The starting design is a nanobody of 120 residues, which sits with its binding loops against a head-to-tail adaptor protein from the tailed viruses of Caudoviricetes. The target chain shown may be just one domain of that protein.

The target's sequence: MHDEHKLTAVRAAAAYGERVAIFAETLPAAQGIMPEFEALGIMADVVARFRRVNGSHSIAFDRSGGSIEFRSLNSNGCRGASFDRVYVPVCTEPDKVREVLPCLNVSGGPLVGY

The starting nanobody's sequence: QVQLQESGGGLVQPGGSLRLSCTASESISNFQYIGWYRQISGKERELVARIAMAAPFSDYSDSVKGRFTITRDNTKNTVYLQMNSLKRGDTAVYYCNAHRRVGNEAENIWGQGTQVTVSS

In silico complex, binder last:
């Protein structure tokens, strides 16, 4: 995942309290993105709290109330969830894109290809 | 029932200035952010500027960067948009938006809109 996308996601969650979802094709691929966020030098400055719960990797930003969640396109990863910003791989199939779009219904926020 | 009251719109010549105000019916610290969107006739509503309540951050669209400034006054529950060097392309209805989220619950509150017209 390019640094520009990671920095934008951190700003949205840490500064603006947004709930961000990052999707990958599989759960291991999604969970494998979280260490790239840990490597960002700013994560200590924003008081990020990393959570590695089985099937539910996330980053919490307690000051803002925002979060970044790592989810799989292979499961129904958006069932009932509401997000302010969603990232999907640029080659994601149209049917999979349609399955994640309802996550943004309340917010009207962006769907971003990475 | 949170309400947002907007004011400060009007008619101005190109190069002129206006200041928009958005006053909330409760403490603005109850929101994650408050911002301004605009709707140019025939187009979708677009973000103009927003200010975070929990951190000293403001975001601007590229089209207004350097010309507009968003500020807040927590004691007055008010967010301001100072609009300088106005252009004809800034003509739109400007809407205040306040956003808050608790876990899976999200709320967007919109003002009624205020017309800004830039014309000679």
């Amino acid at each position: 995942m390019h640094d520009e996308h990671k920095l934008t996601a951190v700003r949205a969650a840490a500064a603006y309290g947004e709930r961000v979802a990052i999707f990958a094709e599989t759960l291991p691929a999604a969970q494998g993105i979280m260490p790239e966020f840990e490597a960002l030098g700013i994560m200590a400055d924003v008081v990020a709290r990393f959570r590695r719960v089985n099937g539910s990797h996330s980053i919490a930003f307690d000051r803002s109330g925002g979060s970044i969640e790592f989810r799989s396109l292979n499961s129904n990863g958006c069932r009932g969830a509401s997000f302010d910003r969603v990232y999907v791989p640029v080659c994601t199939e149209p049917d999979k894109v349609r399955e994640v779009l309802p996550c943004l219904n309340v917010s009207g926020g962006p769907l971003v290809g990475y | 029932q949170v309400q947002l009251q907007e004011s400060g719109g009007g008619l101005v010549q190109p190069g002129g200035s206006l200041r928009l105000s958005c006053t909330a019916s409760e403490s603005i610290s109850n929101f994650q952010y408050i911002g301004w969107y605009r709707q140019i006739s025939g187009k979708e509503r677009e973000l103009v500027a927003r200010i975070a309540m929990a951190a000293p951050f403001s975001d601007y669209s590229d089209s207004v960067k350097g010309r507009f400034t968003i500020t807040r006054d927590n004691t007055k529950n008010t967010v301001y948009l100072q609009m300088n060097s106005l252009k004809r392309g800034d003509t739109a209805v400007y809407y205040c938006n306040a956003h808050r989220r608790v876990g899976n619950e999200a709320e967007n509150i919109w003002g009624q809109g205020t017309q800004v017209t830039v014309s000679s």

Everything said here about structures and binding is inferred by computation, and none of it has been measured. Residues are numbered sequentially along each chain, with no antibody numbering scheme.

The nanobody's CDR1 and CDR2 gather around the target's Tyr16, at the end of a helix, with the target's Arg11 and Glu18 forming salt bridges on either side. CDR3 reaches toward the target's Arg19 and Asp84. Every edit is made to the nanobody, and each candidate is compared with the working design, the best one so far.

We begin in CDR2 with p.Ala55Leu, where the alanine only grazes the target's Ala15. The edit is predicted to be binding-neutral, and we keep the starting design. The leucine does reach the target's Ala14, Ala15 and Arg63, but the binder's Arg101 loses a hydrogen bond elsewhere, which may offset the extra packing.

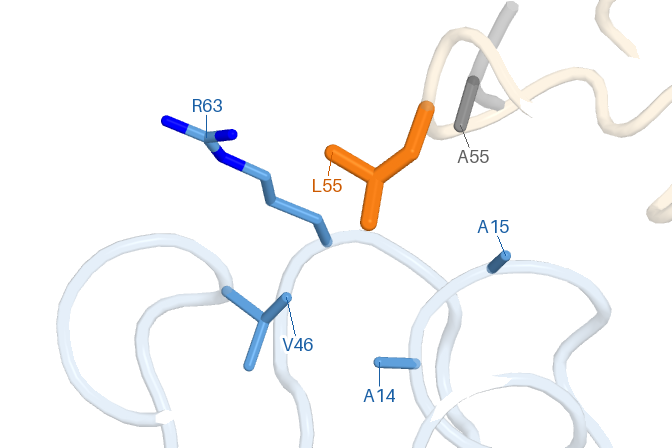
Here is p.Ala55Leu beside the target's Ala14, Ala15, Val46 and Arg63, with the old side chain gray, the new one orange and target residues blue. Throughout, dashed lines are the polar contacts of just the one model drawn; the text counts only contacts that most of the models share.

Next door, p.Ala54Ser replaces an alanine that lightly touches the target's Arg63. Upon this edit, the modelled complex forms less readily. No reliable pose emerges, so we can only suspect that a hydroxyl is harder to bury here than a methyl.

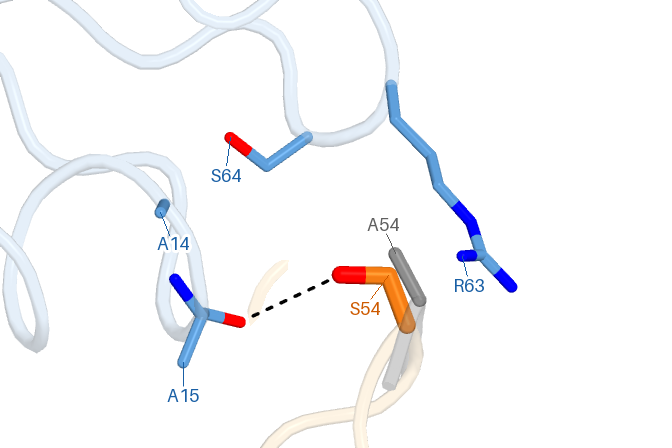
The edit p.Ala54Ser is shown with the target's Ala14, Ala15, Arg63 and Ser64.

In CDR3, p.Asn108His changes a residue that skims the target's Val106 and Ser107. Predicted engagement of the target wanes. The histidine brushes only Ser107, and the binder's His99 loses its hydrogen bond to the target's Asp84 while Arg101 trades partners, so the cost may come from a shifted loop.

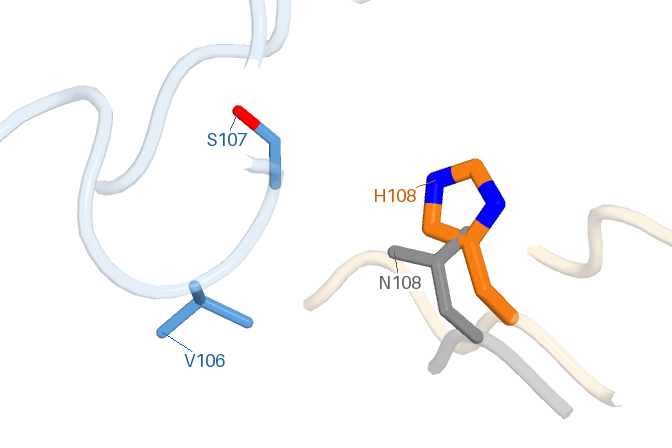
The edit p.Asn108His is shown with the target's Val106 and Ser107.

With p.Asn104Lys we replace an asparagine that hydrogen-bonds to the target's Arg19 and to the backbone of its Gly80 and Ser82, and rests on its Ala81. This is a predicted loss for binding. The pose is uncertain, but lysine probably cannot reproduce the amide's bonds, and it would bring positive charge near Arg19.

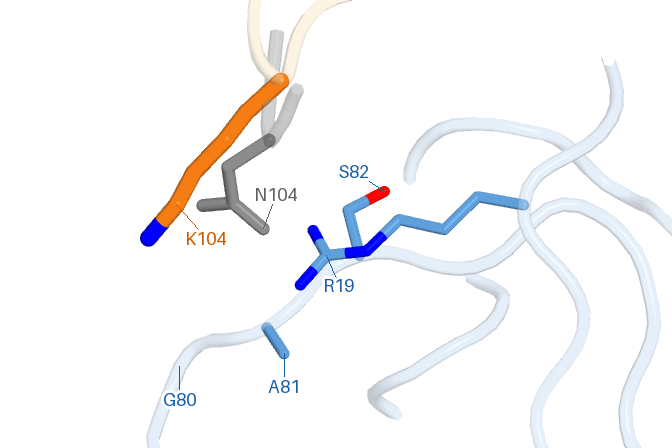
The edit p.Asn104Lys is shown with the target's Arg19, Gly80, Ala81 and Ser82.

Back in CDR2, p.Asp59Ser changes an aspartate that forms a salt bridge with the target's Arg11 and both hydrogen-bonds to and lies against its Tyr16. Upon this edit, the modelled complex forms far less readily. There is no dependable pose, though a short, neutral serine cannot supply that salt bridge, which is a likely cause.

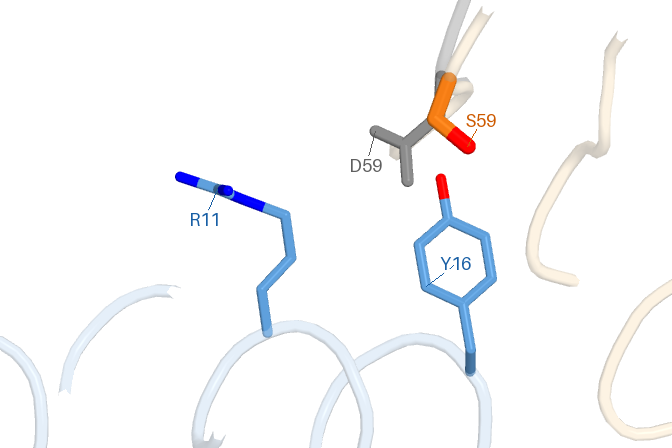
The edit p.Asp59Ser is shown with the target's Arg11 and Tyr16.

Now we combine p.Ala55Leu, p.His99Arg and p.Ala106Pro. On the target, the binder's Ala55 grazes Ala15, its His99 hydrogen-bonds to Asp84, and its Ala106 brushes Ser82 and Val106. Predicted engagement intensifies, and all three edits enter the working design. Leu55 covers the target's Ala14 and Ala15, Arg99 makes a salt bridge with its Asp84, and Pro106 hardly touches it. The new charge pair is an attractive explanation, but the credit belongs to the group.

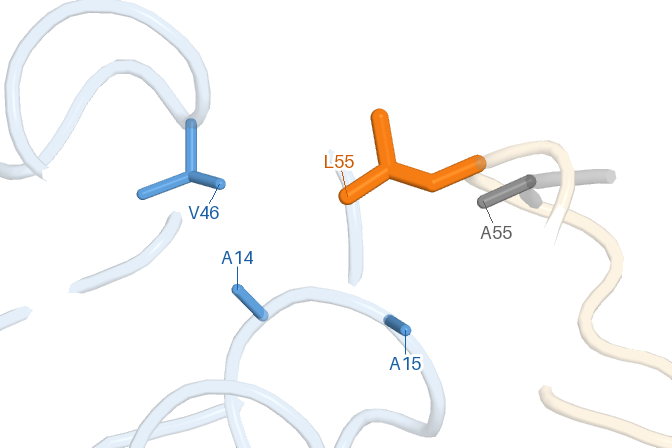
The edit p.Ala55Leu is shown with the target's Ala14, Ala15 and Val46.

Our next candidate, p.Phe57Glu, removes a ring that lies against the target's Arg11, Ala15 and Tyr16. It is computed to be binding-neutral, so the phenylalanine stays. Glutamate keeps those contacts and adds a salt bridge to Arg11 and a backbone hydrogen bond to Tyr16, perhaps just repaying the loss of the ring.

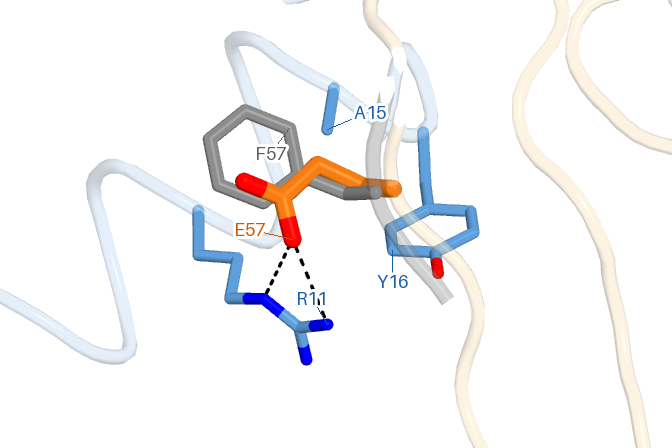
The edit p.Phe57Glu is shown with the target's Arg11, Ala15 and Tyr16.

Then come p.Tyr33Arg, p.Leu55Asn and p.Arg99Asp together. The old residues contact, respectively, the target's Tyr16, its Ala14 and Ala15, and its Asp84. Upon these edits, the modelled complex forms much less readily, with no trustworthy pose. Setting an aspartate opposite Asp84 should be repulsive, although the two lost packing residues could matter too.

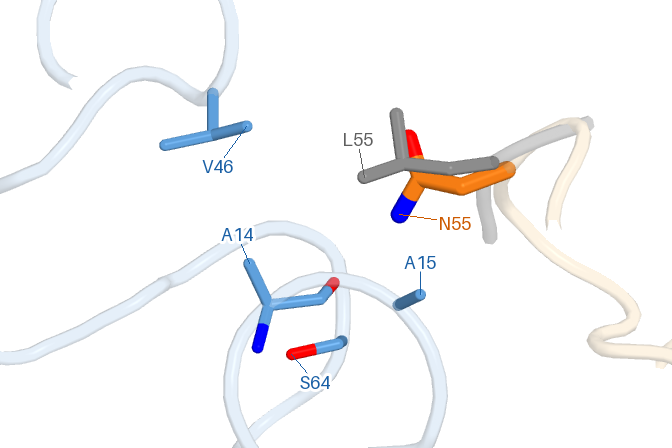
The edit p.Leu55Asn, laid onto the earlier design's pose, is shown with the target's Ala14, Ala15, Val46 and Ser64.

Consider p.Arg101Leu, which removes an arginine that now hydrogen-bonds to the backbone of the target's Gly17 and forms a salt bridge with its Asp84. Predicted engagement intensifies, and we carry the edit forward. Leucine merely brushes the target's Gly65, while the binder's Asn104 gains a backbone hydrogen bond to the target's Arg19. With the binder's Arg99 already serving Asp84, a second arginine may have been crowding the site with positive charge.

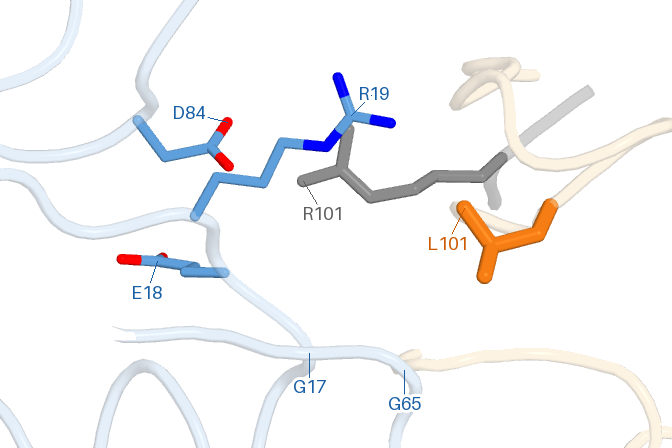
The edit p.Arg101Leu is shown with the target's Gly17, Glu18, Arg19, Gly65 and Asp84.

We pair p.Ala54Ser with p.Leu55Ala, where the binder's Ala54 now rests on the target's Arg63 and Ser64 and its Leu55 on the target's Ala14 and Ala15. The pair is a large predicted loss for binding. Serine makes only glancing contacts, and the new alanine holds Ala15 alone. The loop tip seems to lose its close fit, though we cannot divide the blame.

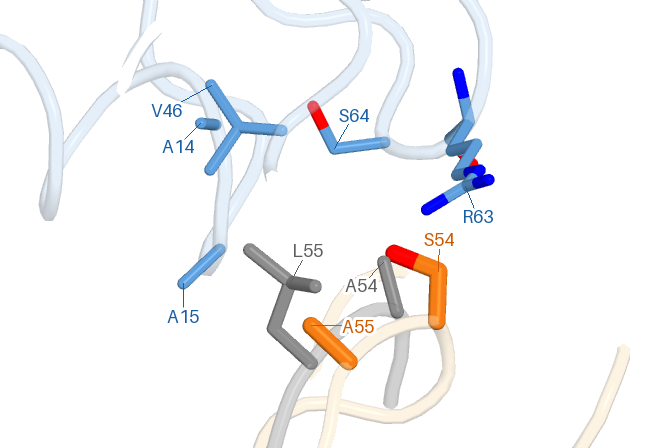
The edits p.Ala54Ser and p.Leu55Ala are shown with the target's Ala14, Ala15, Val46, Arg63 and Ser64.

Over in CDR1, p.Gln32Leu replaces a glutamine that lies on the target's Gly17 and hydrogen-bonds to the backbone of its Gly17 and Ser64. Upon this edit, the modelled complex forms far less readily. Leucine settles against Ser64, but its side chain cannot hydrogen-bond, and the binder's Ala52 and Ala54 lose packing as well. The amide probably helps hold both loops in place.

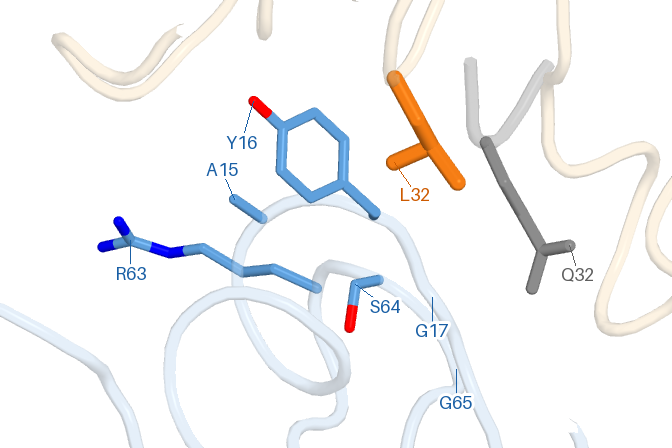
The edit p.Gln32Leu is shown with the target's Tyr16, Gly17, Arg63, Ser64 and Gly65.

Another candidate joins p.Leu55Val, p.Ser58Lys and p.Arg99Leu. The leucine covers the target's Ala14 and Ala15, the serine makes a backbone hydrogen bond to its Arg11, and the arginine pairs with its Asp84. Predicted engagement wanes sharply, and the pose is unresolved. Losing the salt bridge is one plausible cause, and placing lysine near Arg11 is another.

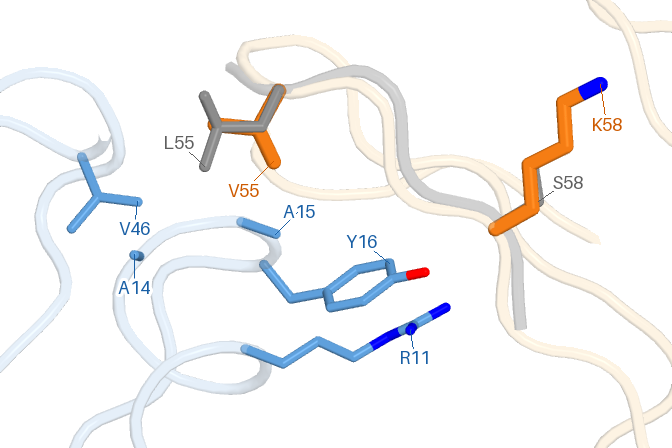
The edits p.Leu55Val and p.Ser58Lys, laid onto the earlier design's pose, are shown with the target's Arg11, Ala14, Ala15 and Tyr16.

Now take p.Ser58Ala, p.Arg99Leu and p.Asn104Arg, at residues bonded to the target's Arg11, Asp84 and Arg19, respectively. This set is a large predicted loss for binding, and it yields no convincing pose. Again the partner for Asp84 is gone, and an arginine facing Arg19 may add repulsion.

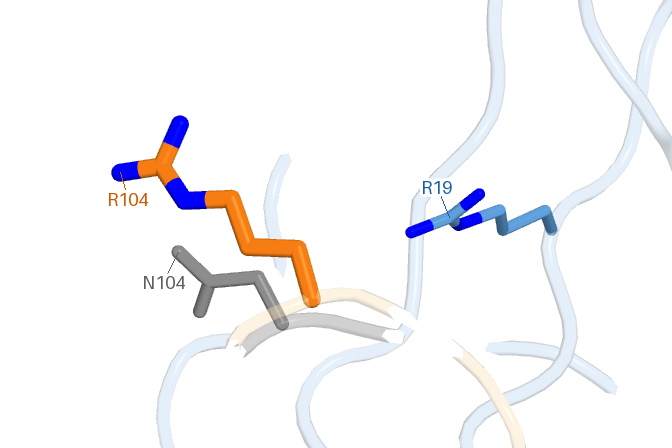
The edit p.Asn104Arg, laid onto the earlier design's pose, is shown with the target's Arg19.

With p.Ala52Val we enlarge a residue that sits against the target's Ala15 and Tyr16. Upon this edit, the modelled complex forms much less readily. We have no firm pose to inspect, but the space probably fits a methyl group and is too tight for a branched side chain.

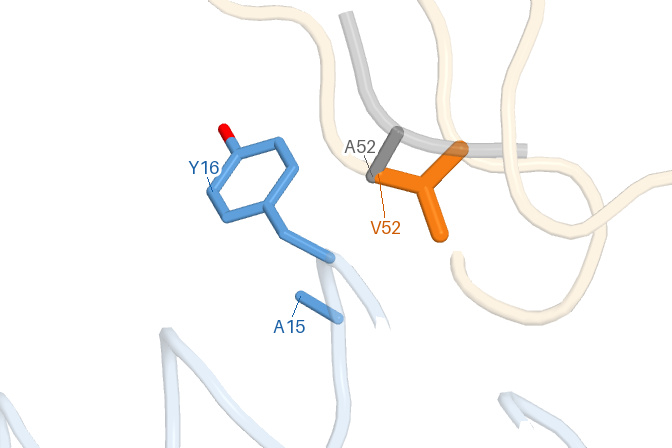
The edit p.Ala52Val is shown with the target's Ala15 and Tyr16.

Here is p.Arg99Leu by itself, replacing the arginine paired with the target's Asp84. Predicted engagement wanes steeply, leaving no reliable pose. The likely reason is that Asp84 loses its countercharge, and this edit alone could account for the poor showing of both combinations that contained it.

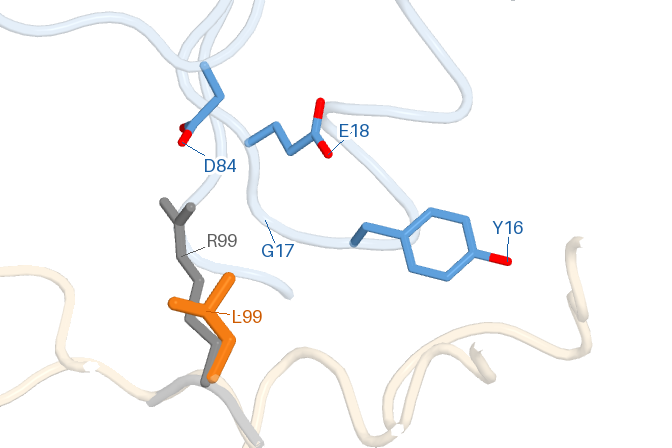
The edit p.Arg99Leu, laid onto the earlier design's pose, is shown with the target's Tyr16, Gly17, Glu18 and Asp84.

The edits p.Gln32Phe, p.Leu55Trp and p.Asp59Trp introduce aromatic rings. On the target, the glutamine bonds to Gly17 and Ser64, the leucine covers Ala14 and Ala15, and the aspartate holds Arg11 and Tyr16. The combination is a large predicted loss for binding, without a credible pose. It removes two polar residues that already proved sensitive, and the added bulk may not fit.

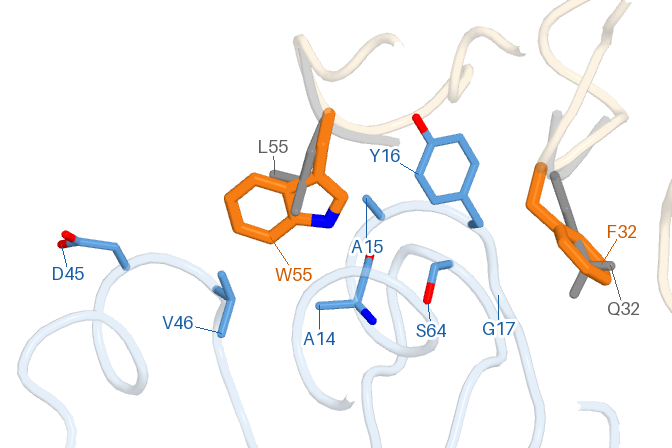
The edits p.Gln32Phe and p.Leu55Trp, laid onto the earlier design's pose, are shown with the target's Ala14, Ala15, Tyr16, Gly17 and Ser64.

We turn to p.Tyr33Leu, p.Leu55Phe and p.Leu101Ala. The tyrosine lies against the target's Tyr16, the binder's Leu55 covers the target's Ala14 and Ala15, and its Leu101 grazes the target's Gly65. Upon these edits, the modelled complex forms far less readily. Packing around the helix end may be upset, but with the pose uncertain, the contacts cannot settle the cause.

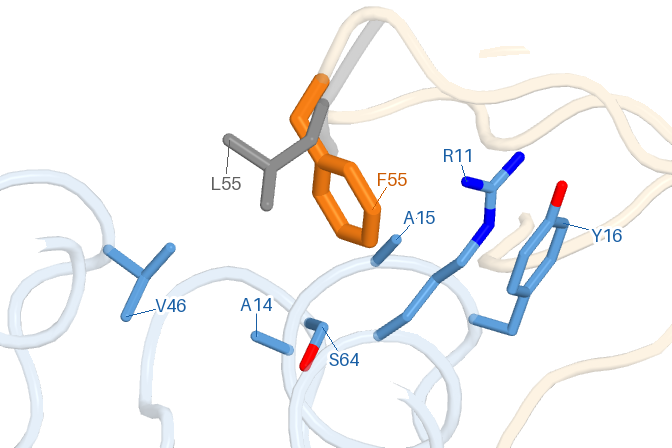
The edit p.Leu55Phe, laid onto the earlier design's pose, is shown with the target's Arg11, Ala14, Ala15 and Tyr16.

Next are p.Tyr33Glu, p.Leu55Ile and p.Arg99Asn, again at the residues facing the target's Tyr16, its two helix alanines and its Asp84. Predicted engagement wanes greatly, and no pose is dependable. A neutral residue at the binder's position 99 may be enough to explain this, so we learn little about the other two edits.

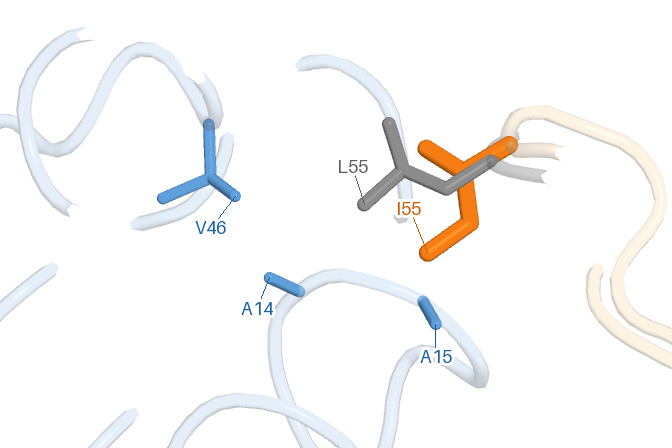
The edit p.Leu55Ile, laid onto the earlier design's pose, is shown with the target's Ala14, Ala15 and Val46.

Now we bring together p.Phe57Glu and p.Asn108His. The phenylalanine lies against the target's Arg11, Ala15 and Tyr16, with a backbone hydrogen bond to Tyr16, while the asparagine has no lasting target contact. The pair is a predicted gain for binding, and both edits join the working design. Glu57 forms a salt bridge with Arg11 and keeps the Ala15 and Tyr16 contacts, whereas His108 makes no steady contact. The salt bridge may help, but neither edit improved an earlier design alone, so the gain could depend on the pairing or on the intervening changes.

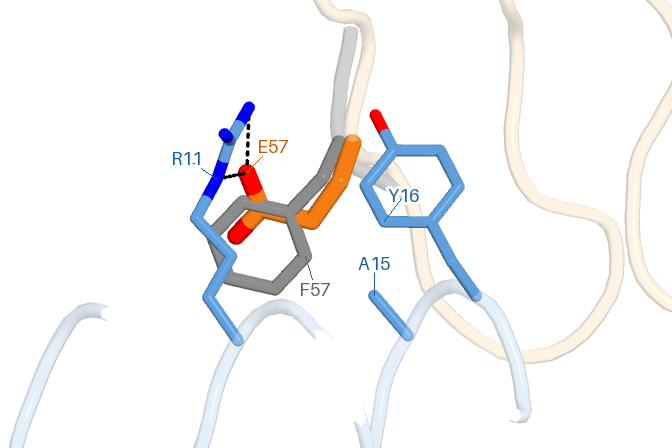
The edit p.Phe57Glu is shown with the target's Arg11, Ala15 and Tyr16.

That candidate is the best overall, carrying p.Ala55Leu, p.Phe57Glu, p.His99Arg, p.Arg101Leu, p.Ala106Pro and p.Asn108His. It is predicted to bind far better than the starting design, and its interface is modelled with confidence.

Its sequence: QVQLQESGGGLVQPGGSLRLSCTASESISNFQYIGWYRQISGKERELVARIAMALPESDYSDSVKGRFTITRDNTKNTVYLQMNSLKRGDTAVYYCNARRLVGNEPEHIWGQGTQVTVSS

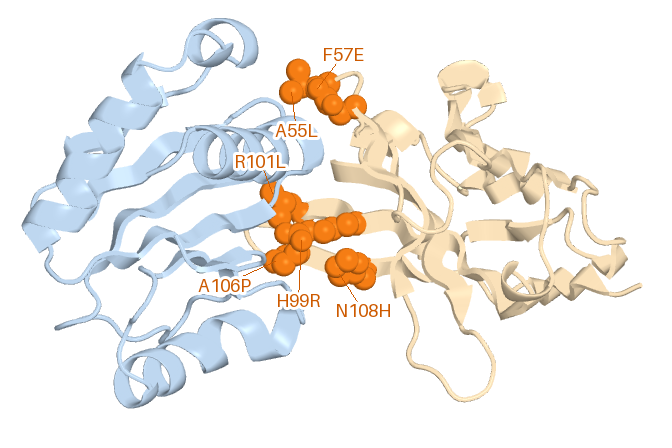
The whole final complex is shown with the target pale blue, the binder pale orange and the side chains that differ from the start as orange spheres.

So what does this target want? The predictions favor a close fit around its Tyr16, supplied by the binder's Tyr33, Arg50 and Ala52, with Arg50 also pairing with the target's Glu18. They favor small, nonpolar alanines at binder positions 52 and 54. Leucine at 55 suits the target's Ala14 and Ala15, although its own benefit is not established.

Around that core, the predictions favor matched polar partners. The target's Arg11 takes the binder's Asp59 and accommodates Glu57 as well, its Asp84 takes Arg99, and the backbone of its Gly17 and Ser64 takes the amide of Gln32. The binder's Ser58 and Asn104 add backbone hydrogen bonds, and once Arg99 is present, leucine is preferred to arginine at 101.

What the predictions discourage, in the binder, is removing the charge at 59 or 99, replacing the amide at 32 with a hydrophobic group, adding bulk at 52 or a hydroxyl at 54, and placing a positive side chain at 104, beside the target's Arg19.